Reshaping a minibinder against an acyl carrier protein

The starting design is a helical minibinder of 94 residues, set against an acyl carrier protein from Catenulispora.

Target: MTTVTPGAAVTAAVHDHIVATYAPDTEAIPHDFDLLDGGVLDSLALVSLLAWIGRRFGLPVEDLDLDPRRLHSIADIADFIAANQP

Starting design: MNRSKEEIVEDIEDLIDRIDDLLDEIEEFAREGDFRGIIRSLRKIFSFIRELIKIFDNYEDLDEFLHSNNGDLVIEFKEIFRKFIKAFDRIIRR

Predicted structure:
């Protein structure tokens, strides 16, 4: 049995976008780093990021299973994308 | 469809205000023990958050614009989002 896990390419794409957009002076962000509590994103930036995710990975906004407690890190976001991809 | 940044900001402000109103309603329903009222209000909040996502999807530079030009709005949404997390946690009892 295999579980749904995000591919390395998805995780890297999310990481690189977040670094380029929100933390350009940083070389890398640990995948379990809390982006909101750590100050990389504010809540409005998270909404903008979700819009980018929808465009980048082809996820309709009305189908998104939003859980605000589980969208805090790159790993969380990658898991979210994997769970919502066809 | 080209909309002015002022029109977009007004739409975002309205959505944020509606979310804040629904959070106040949740507090009232919680005091009354009206769990169905709480769930209805939460469902509406998620609907408005999805509308916000759609606005940001239509206007790629909007996040940068708001942070540069509407800092008060960014701060307001941060406070409202914190209230939303607390309300959400209370309902799931975690």
């Amino acid at each position: 049995m295999t579980t749904v896990t995000p591919g390395a390419a998805v995780t890297a794409a999310v990481h690189d976008h977040i670094v380029a957009t929100y933390a350009p002076d940083t070389e890398a962000i640990p995948h379990d780093f809390d982006l909101l509590d750590g100050g990389v994103l504010d809540s409005l930036a998270l909404v903008s990021l979700l819009a980018w995710i929808g465009r980048r990975f082809g996820l309709p906004v009305e189908d998104l299973d939003l859980d605000p407690r589980r969208l805090h890190s790159i790993a969380d976001i990658a898991d979210f994308i994997a769970a919502n991809q066809p | 469809m080209n909309r002015s940044k002022e029109e977009i900001v007004e739409d975002i402000e309205d959505l944020i205000d509606r979310i804040d109103d629904l959070l106040d309603e949740i507090e009232e329903f919680a005091r009354e023990g009206d769990f169905r009222g709480i769930i209805r209000s939460l469902r509406k909040i998620f609907s408005f958050i999805r509308e916000l996502i759609k606005i940001f999807d239509n206007y790629e530079d909007l996040d940068e614009f708001l942070h540069s030009n509407n800092g008060d709005l960014v701060i307001e949404f941060k406070e409202i989002f914190r209230k939303f997390i607390k309300a959400f946690d209370r309902i799931i009892r975690r």

All structures and outcomes here are computed, so they are plausible predictions that no measurement has confirmed.

Binder helix 2 lays I53 and F56 across the target's helical surface around L44, V47, L50 and A51, while its F46 and R50 reach the target loop containing L64 and L66. Binder D57 and E60 pair with target R55, and H67 on helix 3 hydrogen bonds to target D42. Along binder helix 4, F77 and F81 sit by target S43, and F84, I85 and F88 gather around target P68.

Q: What does D14S, on binder helix 1, do to the starting design?

A: The ranking stays about level. Neither aspartate nor serine keeps in touch with the target here. Binder F88 picks up a contact with target D67 elsewhere, to no evident benefit, and the change is dropped.

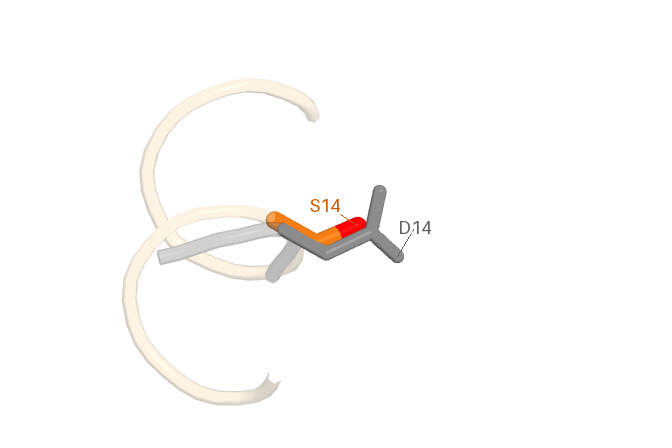
D14S has the old side chain in gray and the new in orange; target residues, blue in the close-ups, are too distant to appear here. Here and below, any dashes link polar atoms that lie close in one sampled model; the text counts only contacts that most of the models share.

Q: How does F81W, a larger aromatic ring on helix 4, fare?

A: It ranks better. The phenylalanine rests only against target S43, whereas tryptophan also reaches target L46 and P68 and hydrogen bonds to H72. A broader ring with an NH donor probably suits this partly nonpolar, partly polar site.

Other contacts shift too. Binder R50 engages target E62 and binder V74 meets target D42, while binder K54 leaves target V61 and binder E60 loses its salt bridge to target R55. F81W is carried forward.

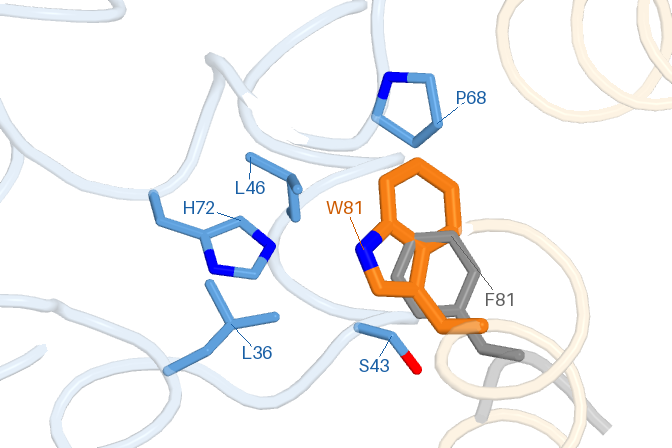
F81W is shown among target L36, S43, L46, P68 and H72.

Q: With W81 in place, what comes of R50K on helix 2?

A: The calculation favors it. Both side chains are positive, and both hydrogen bond to the backbone of target E62 and L64. Arginine lies against target E62, but lysine lies along V61, L64 and L66. The gain plausibly comes from its carbon chain finding nonpolar neighbors while its tip still serves the backbone carbonyls. F81W/R50K becomes the best design so far.

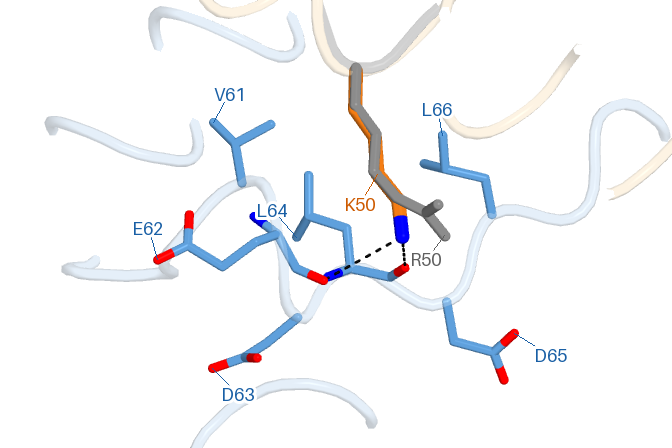
R50K appears beside the target stretch from V61 to L66.

Q: Does I85L, on helix 4, alter the ranking?

A: Not appreciably. Leucine keeps the isoleucine's contact with target P68 and adds one with R69. The two isomers seem to cover the proline equally well, and an added contact need not mean a better design. I85 stays.

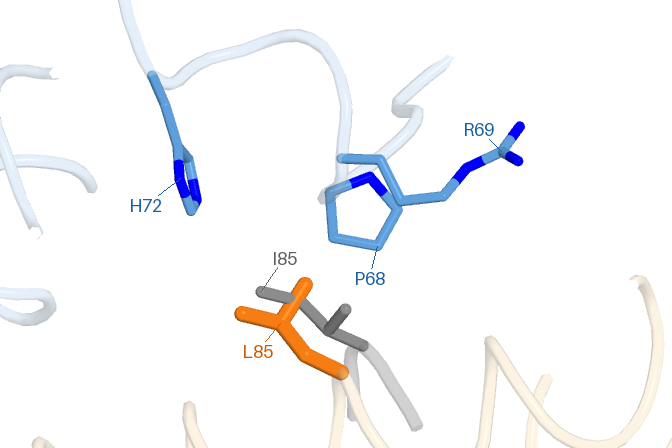
I85L is drawn with target P68, R69 and H72.

Q: What happens when K50E reverses the charge at binder position 50?

A: The design ranks far worse. It can no longer be placed reliably on the target, so its new contacts are unknown. Lysine donates hydrogen bonds to the backbone of target E62 and L64. Glutamate cannot do so, and its charge is probably unwelcome beside carbonyl oxygens and an acidic stretch of target. K50 is retained.

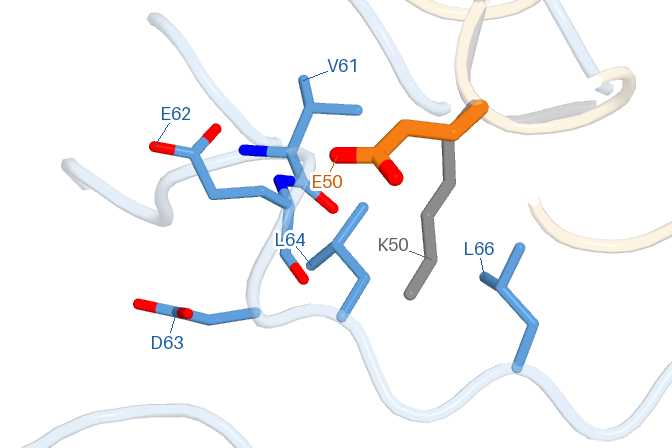
K50E, with the variant laid onto the earlier design's pose, is shown near target V61, E62, L64 and L66.

Q: D57F puts an aromatic ring in place of an acid on helix 2. What follows?

A: The result is roughly a tie. The aspartate's salt bridge to target R55 goes, but phenylalanine lies against target G54 and R55, and binder residues 56 and 57 make backbone hydrogen bonds to R55. One kind of interaction may be compensating for another. The change is not kept.

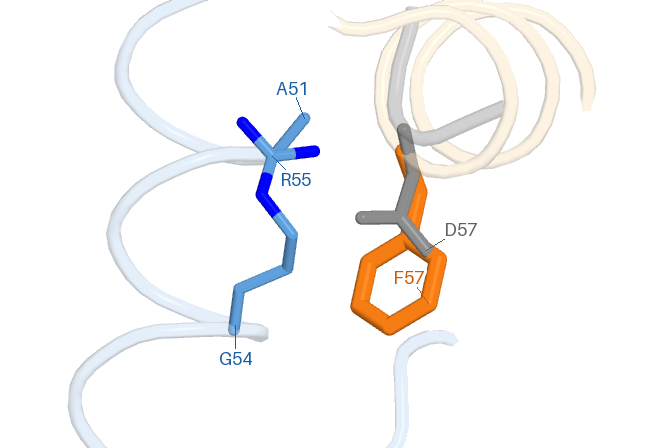
D57F is seen next to target A51, G54 and R55.

Q: How does W81Q, on helix 4, compare with the best design so far?

A: It is strongly disfavored by the calculation, and no dependable binding arrangement emerges. Glutamine could in principle hydrogen bond to target H72, but it lacks the broad ring that spans target S43, L46 and P68. Since phenylalanine also supports an interface, aromatic bulk looks like the basic need here, with tryptophan adding reach and a polar contact. W81 remains.

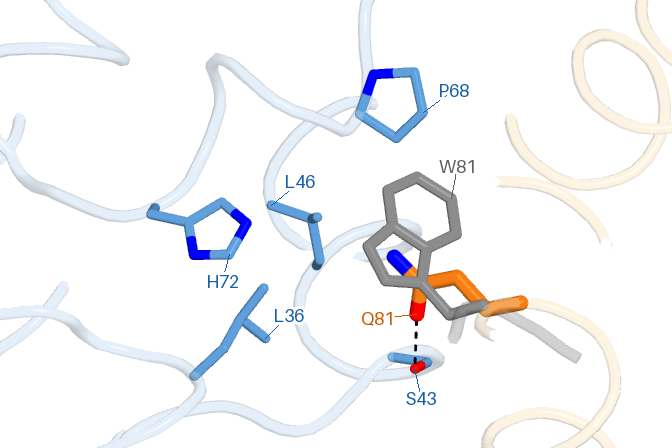
W81Q is pictured with target L36, S43, L46, P68 and H72.

Q: One turn away on helix 4, what is the effect of F77R?

A: Binding is predicted to be much weaker. F77 sits against target S43, L44 and V47 and makes a backbone hydrogen bond to S43. The variant's position on the target is too uncertain to read contacts from, but burying a charge against leucine and valine is a likely cost. The design keeps F77.

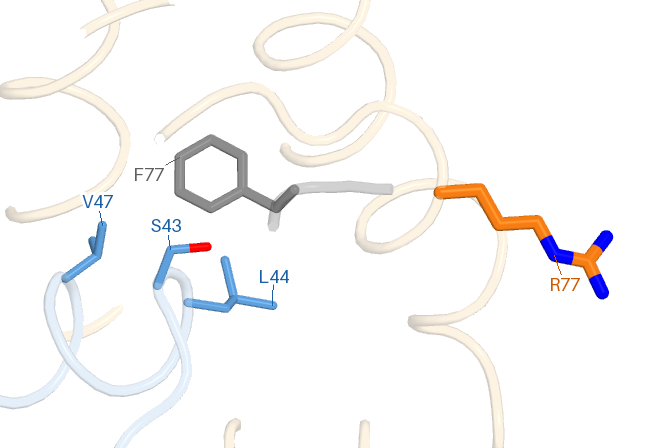
F77R is shown by target S43, L44 and V47, with the variant superimposed on the earlier design's pose.

Q: Where does F56N, on helix 2, leave the design?

A: It ranks far worse, with no trustworthy model of the complex. F56 covers target L44, V47 and S48, sharing a nonpolar patch with binder F77. Asparagine is probably too small and too polar to shield that patch from water. F56 stays.

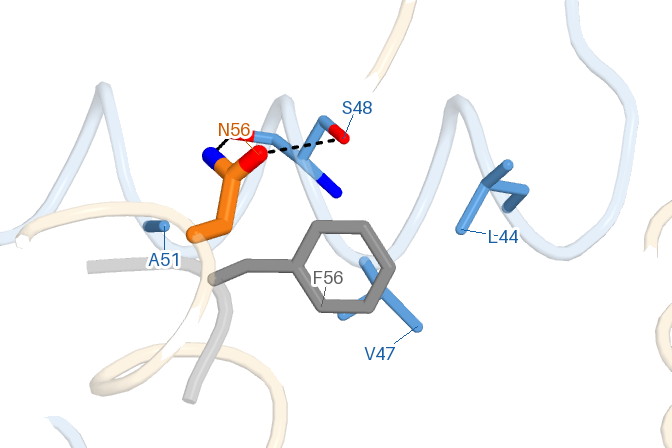
F56N appears with target L44, V47, S48 and A51.

Q: What about R94Y, at the binder's C-terminus?

A: The calculation is indifferent. Neither residue makes a lasting contact with the target, so the new ring apparently has nothing to cover. The change is set aside.

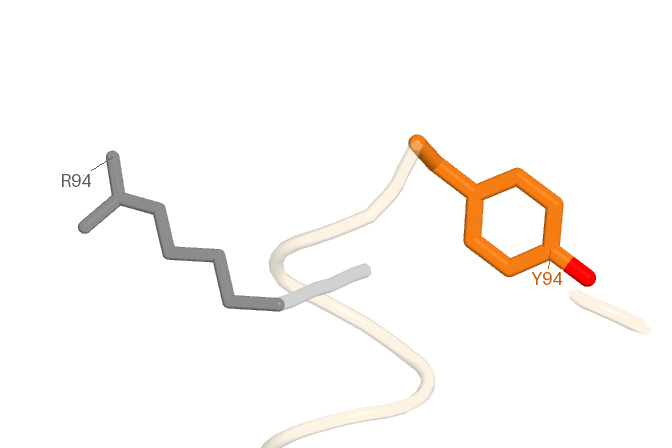
R94Y is shown with the old binder laid onto the new pose and no target residue near enough to draw.

Q: How does E60Y, in the loop after binder helix 2, turn out?

A: It ranks about the same. In the best design so far, E60 again forms a salt bridge with target R55, regained at the R50K step. Tyrosine gives this up and finds no stable partner, which suggests that the bridge contributes little. E60 is left in place.

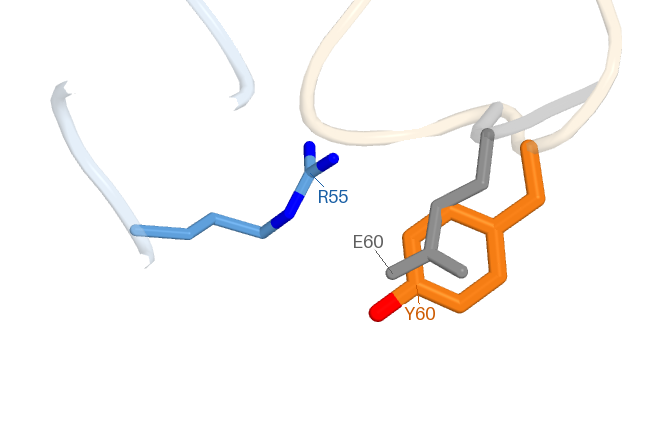
E60Y is drawn alongside target R55.

Q: Back on helix 2, what does D57Y do?

A: It leaves the ranking essentially unchanged. Like phenylalanine, tyrosine exchanges the salt bridge for contact with target G54 and R55, along with backbone hydrogen bonds from binder residues 56 and 57 to R55. Its hydroxyl brings no visible advantage, and D57 stays.

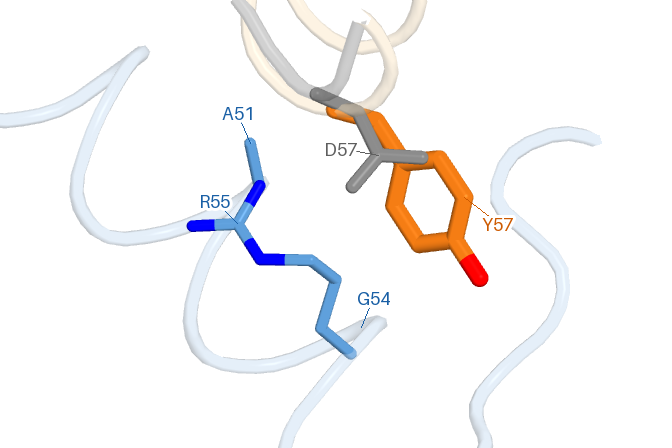
D57Y is shown beside target A51, G54 and R55.

Q: What results from I92Y, in the binder's tail?

A: The variant is neither favored nor disfavored. Isoleucine rests against target R69, while the larger tyrosine only grazes it. Loosening this peripheral contact seems to cost little. The change is not adopted.

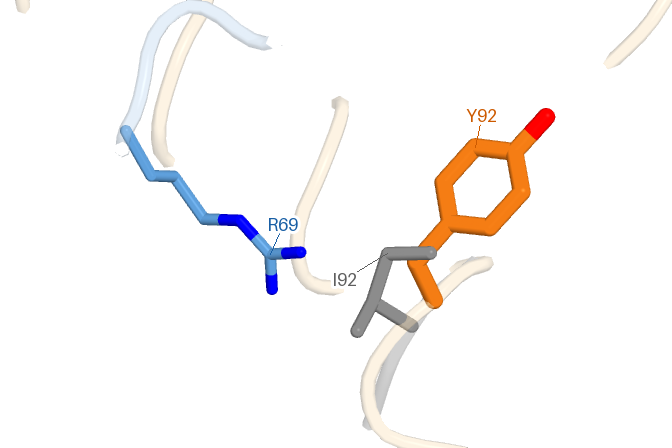
I92Y appears next to target R69.

Q: I49M places a more flexible nonpolar side chain on helix 2. How does it rank?

A: About level with the best design so far. Isoleucine and methionine both merely brush target L66, so the extra length produces no closer fit. I49 is kept.

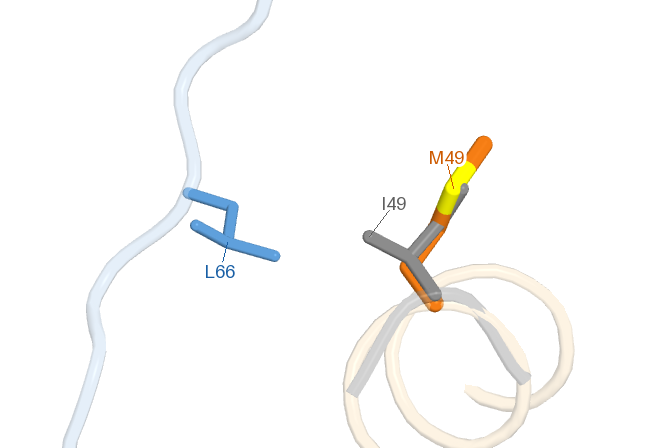
I49M is pictured near target L66.

Q: What happens with F46Q, which replaces a ring with an amide on helix 2?

A: The design is predicted to bind more tightly. Phenylalanine leans on target L66, whereas glutamine hydrogen bonds to that residue's backbone, and binder I49 now settles against the same leucine. The likely benefit is that a backbone group in the target loop gains a partner while a neighbor takes over the nonpolar contact. F46Q joins F81W and R50K.

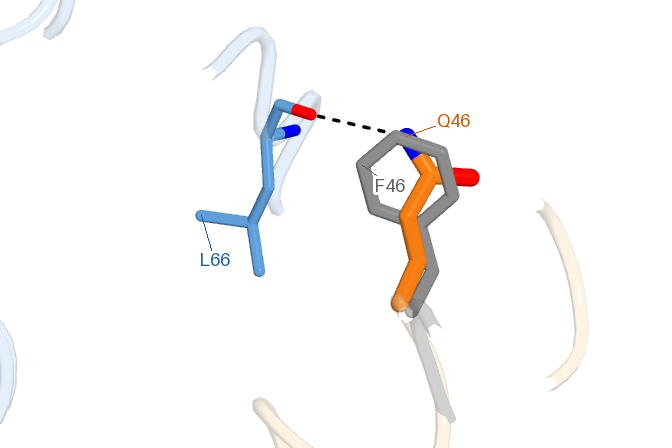
F46Q is shown with target L66.

Q: On that background, how does H67R on helix 3 fare?

A: It ranks worse. Histidine hydrogen bonds to target D42 and fits against D42 and A45. Arginine makes a salt bridge to D42 but loses that close fit. Binder V74 also shifts from target D42 to L44, and binder W81 loses its hydrogen bond to target H72. The charge pair apparently fails to repay these losses, and H67 stays.

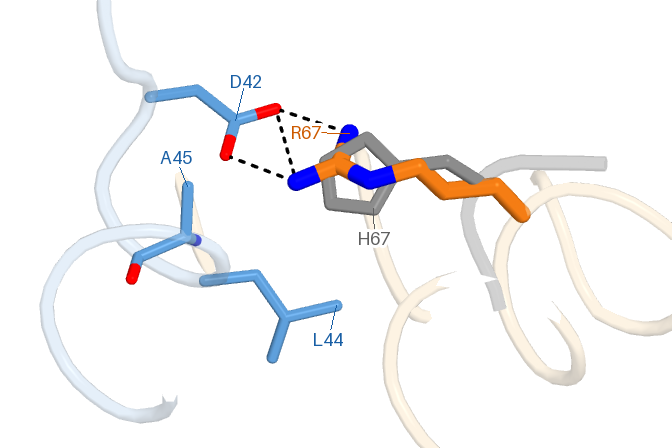
H67R is drawn with target D42, L44 and A45.

The best design overall is F46Q/R50K/F81W. It ranks far better than the starting design, and its interface is predicted with confidence.

Final design: MNRSKEEIVEDIEDLIDRIDDLLDEIEEFAREGDFRGIIRSLRKIQSFIKELIKIFDNYEDLDEFLHSNNGDLVIEFKEIWRKFIKAFDRIIRR

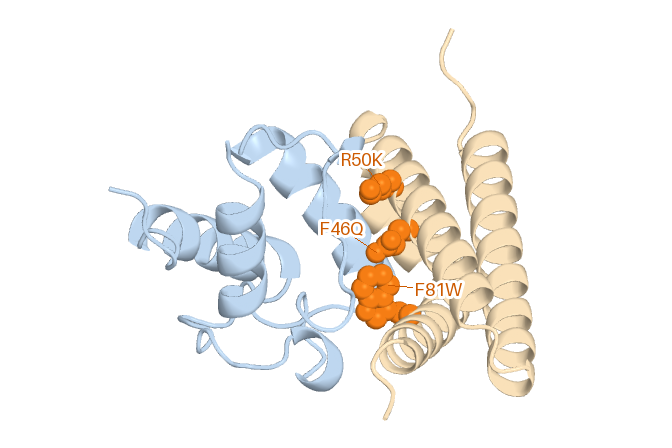
The whole final complex has the target in pale blue, the binder in pale orange and the side chains changed by F46Q/R50K/F81W as orange spheres.

Against this target, the predictions favor a binder with an aromatic center. Phenylalanines at binder positions 56 and 77 cover target L44 and V47, and tryptophan at 81 spans target S43, L46 and P68 while hydrogen bonding to H72. The polar or charged replacements tried at these positions are all heavily disfavored. Binder I53, F84 and F88 extend the nonpolar surface, although no step tests them.

Around that center, the predictions favor side chains that hydrogen bond to the target's loops: glutamine at binder position 46 for the backbone of target L66, lysine at 50 for the backbone of target E62 and L64, and histidine at 67 for target D42. They argue strongly against glutamate at 50, and arginine ranks below the preferred residue at both 50 and 67. The changes tried at binder positions 14, 49, 57, 60, 85, 92 and 94 make little difference, and either salt bridge to target R55 can be traded away on its own at little predicted cost.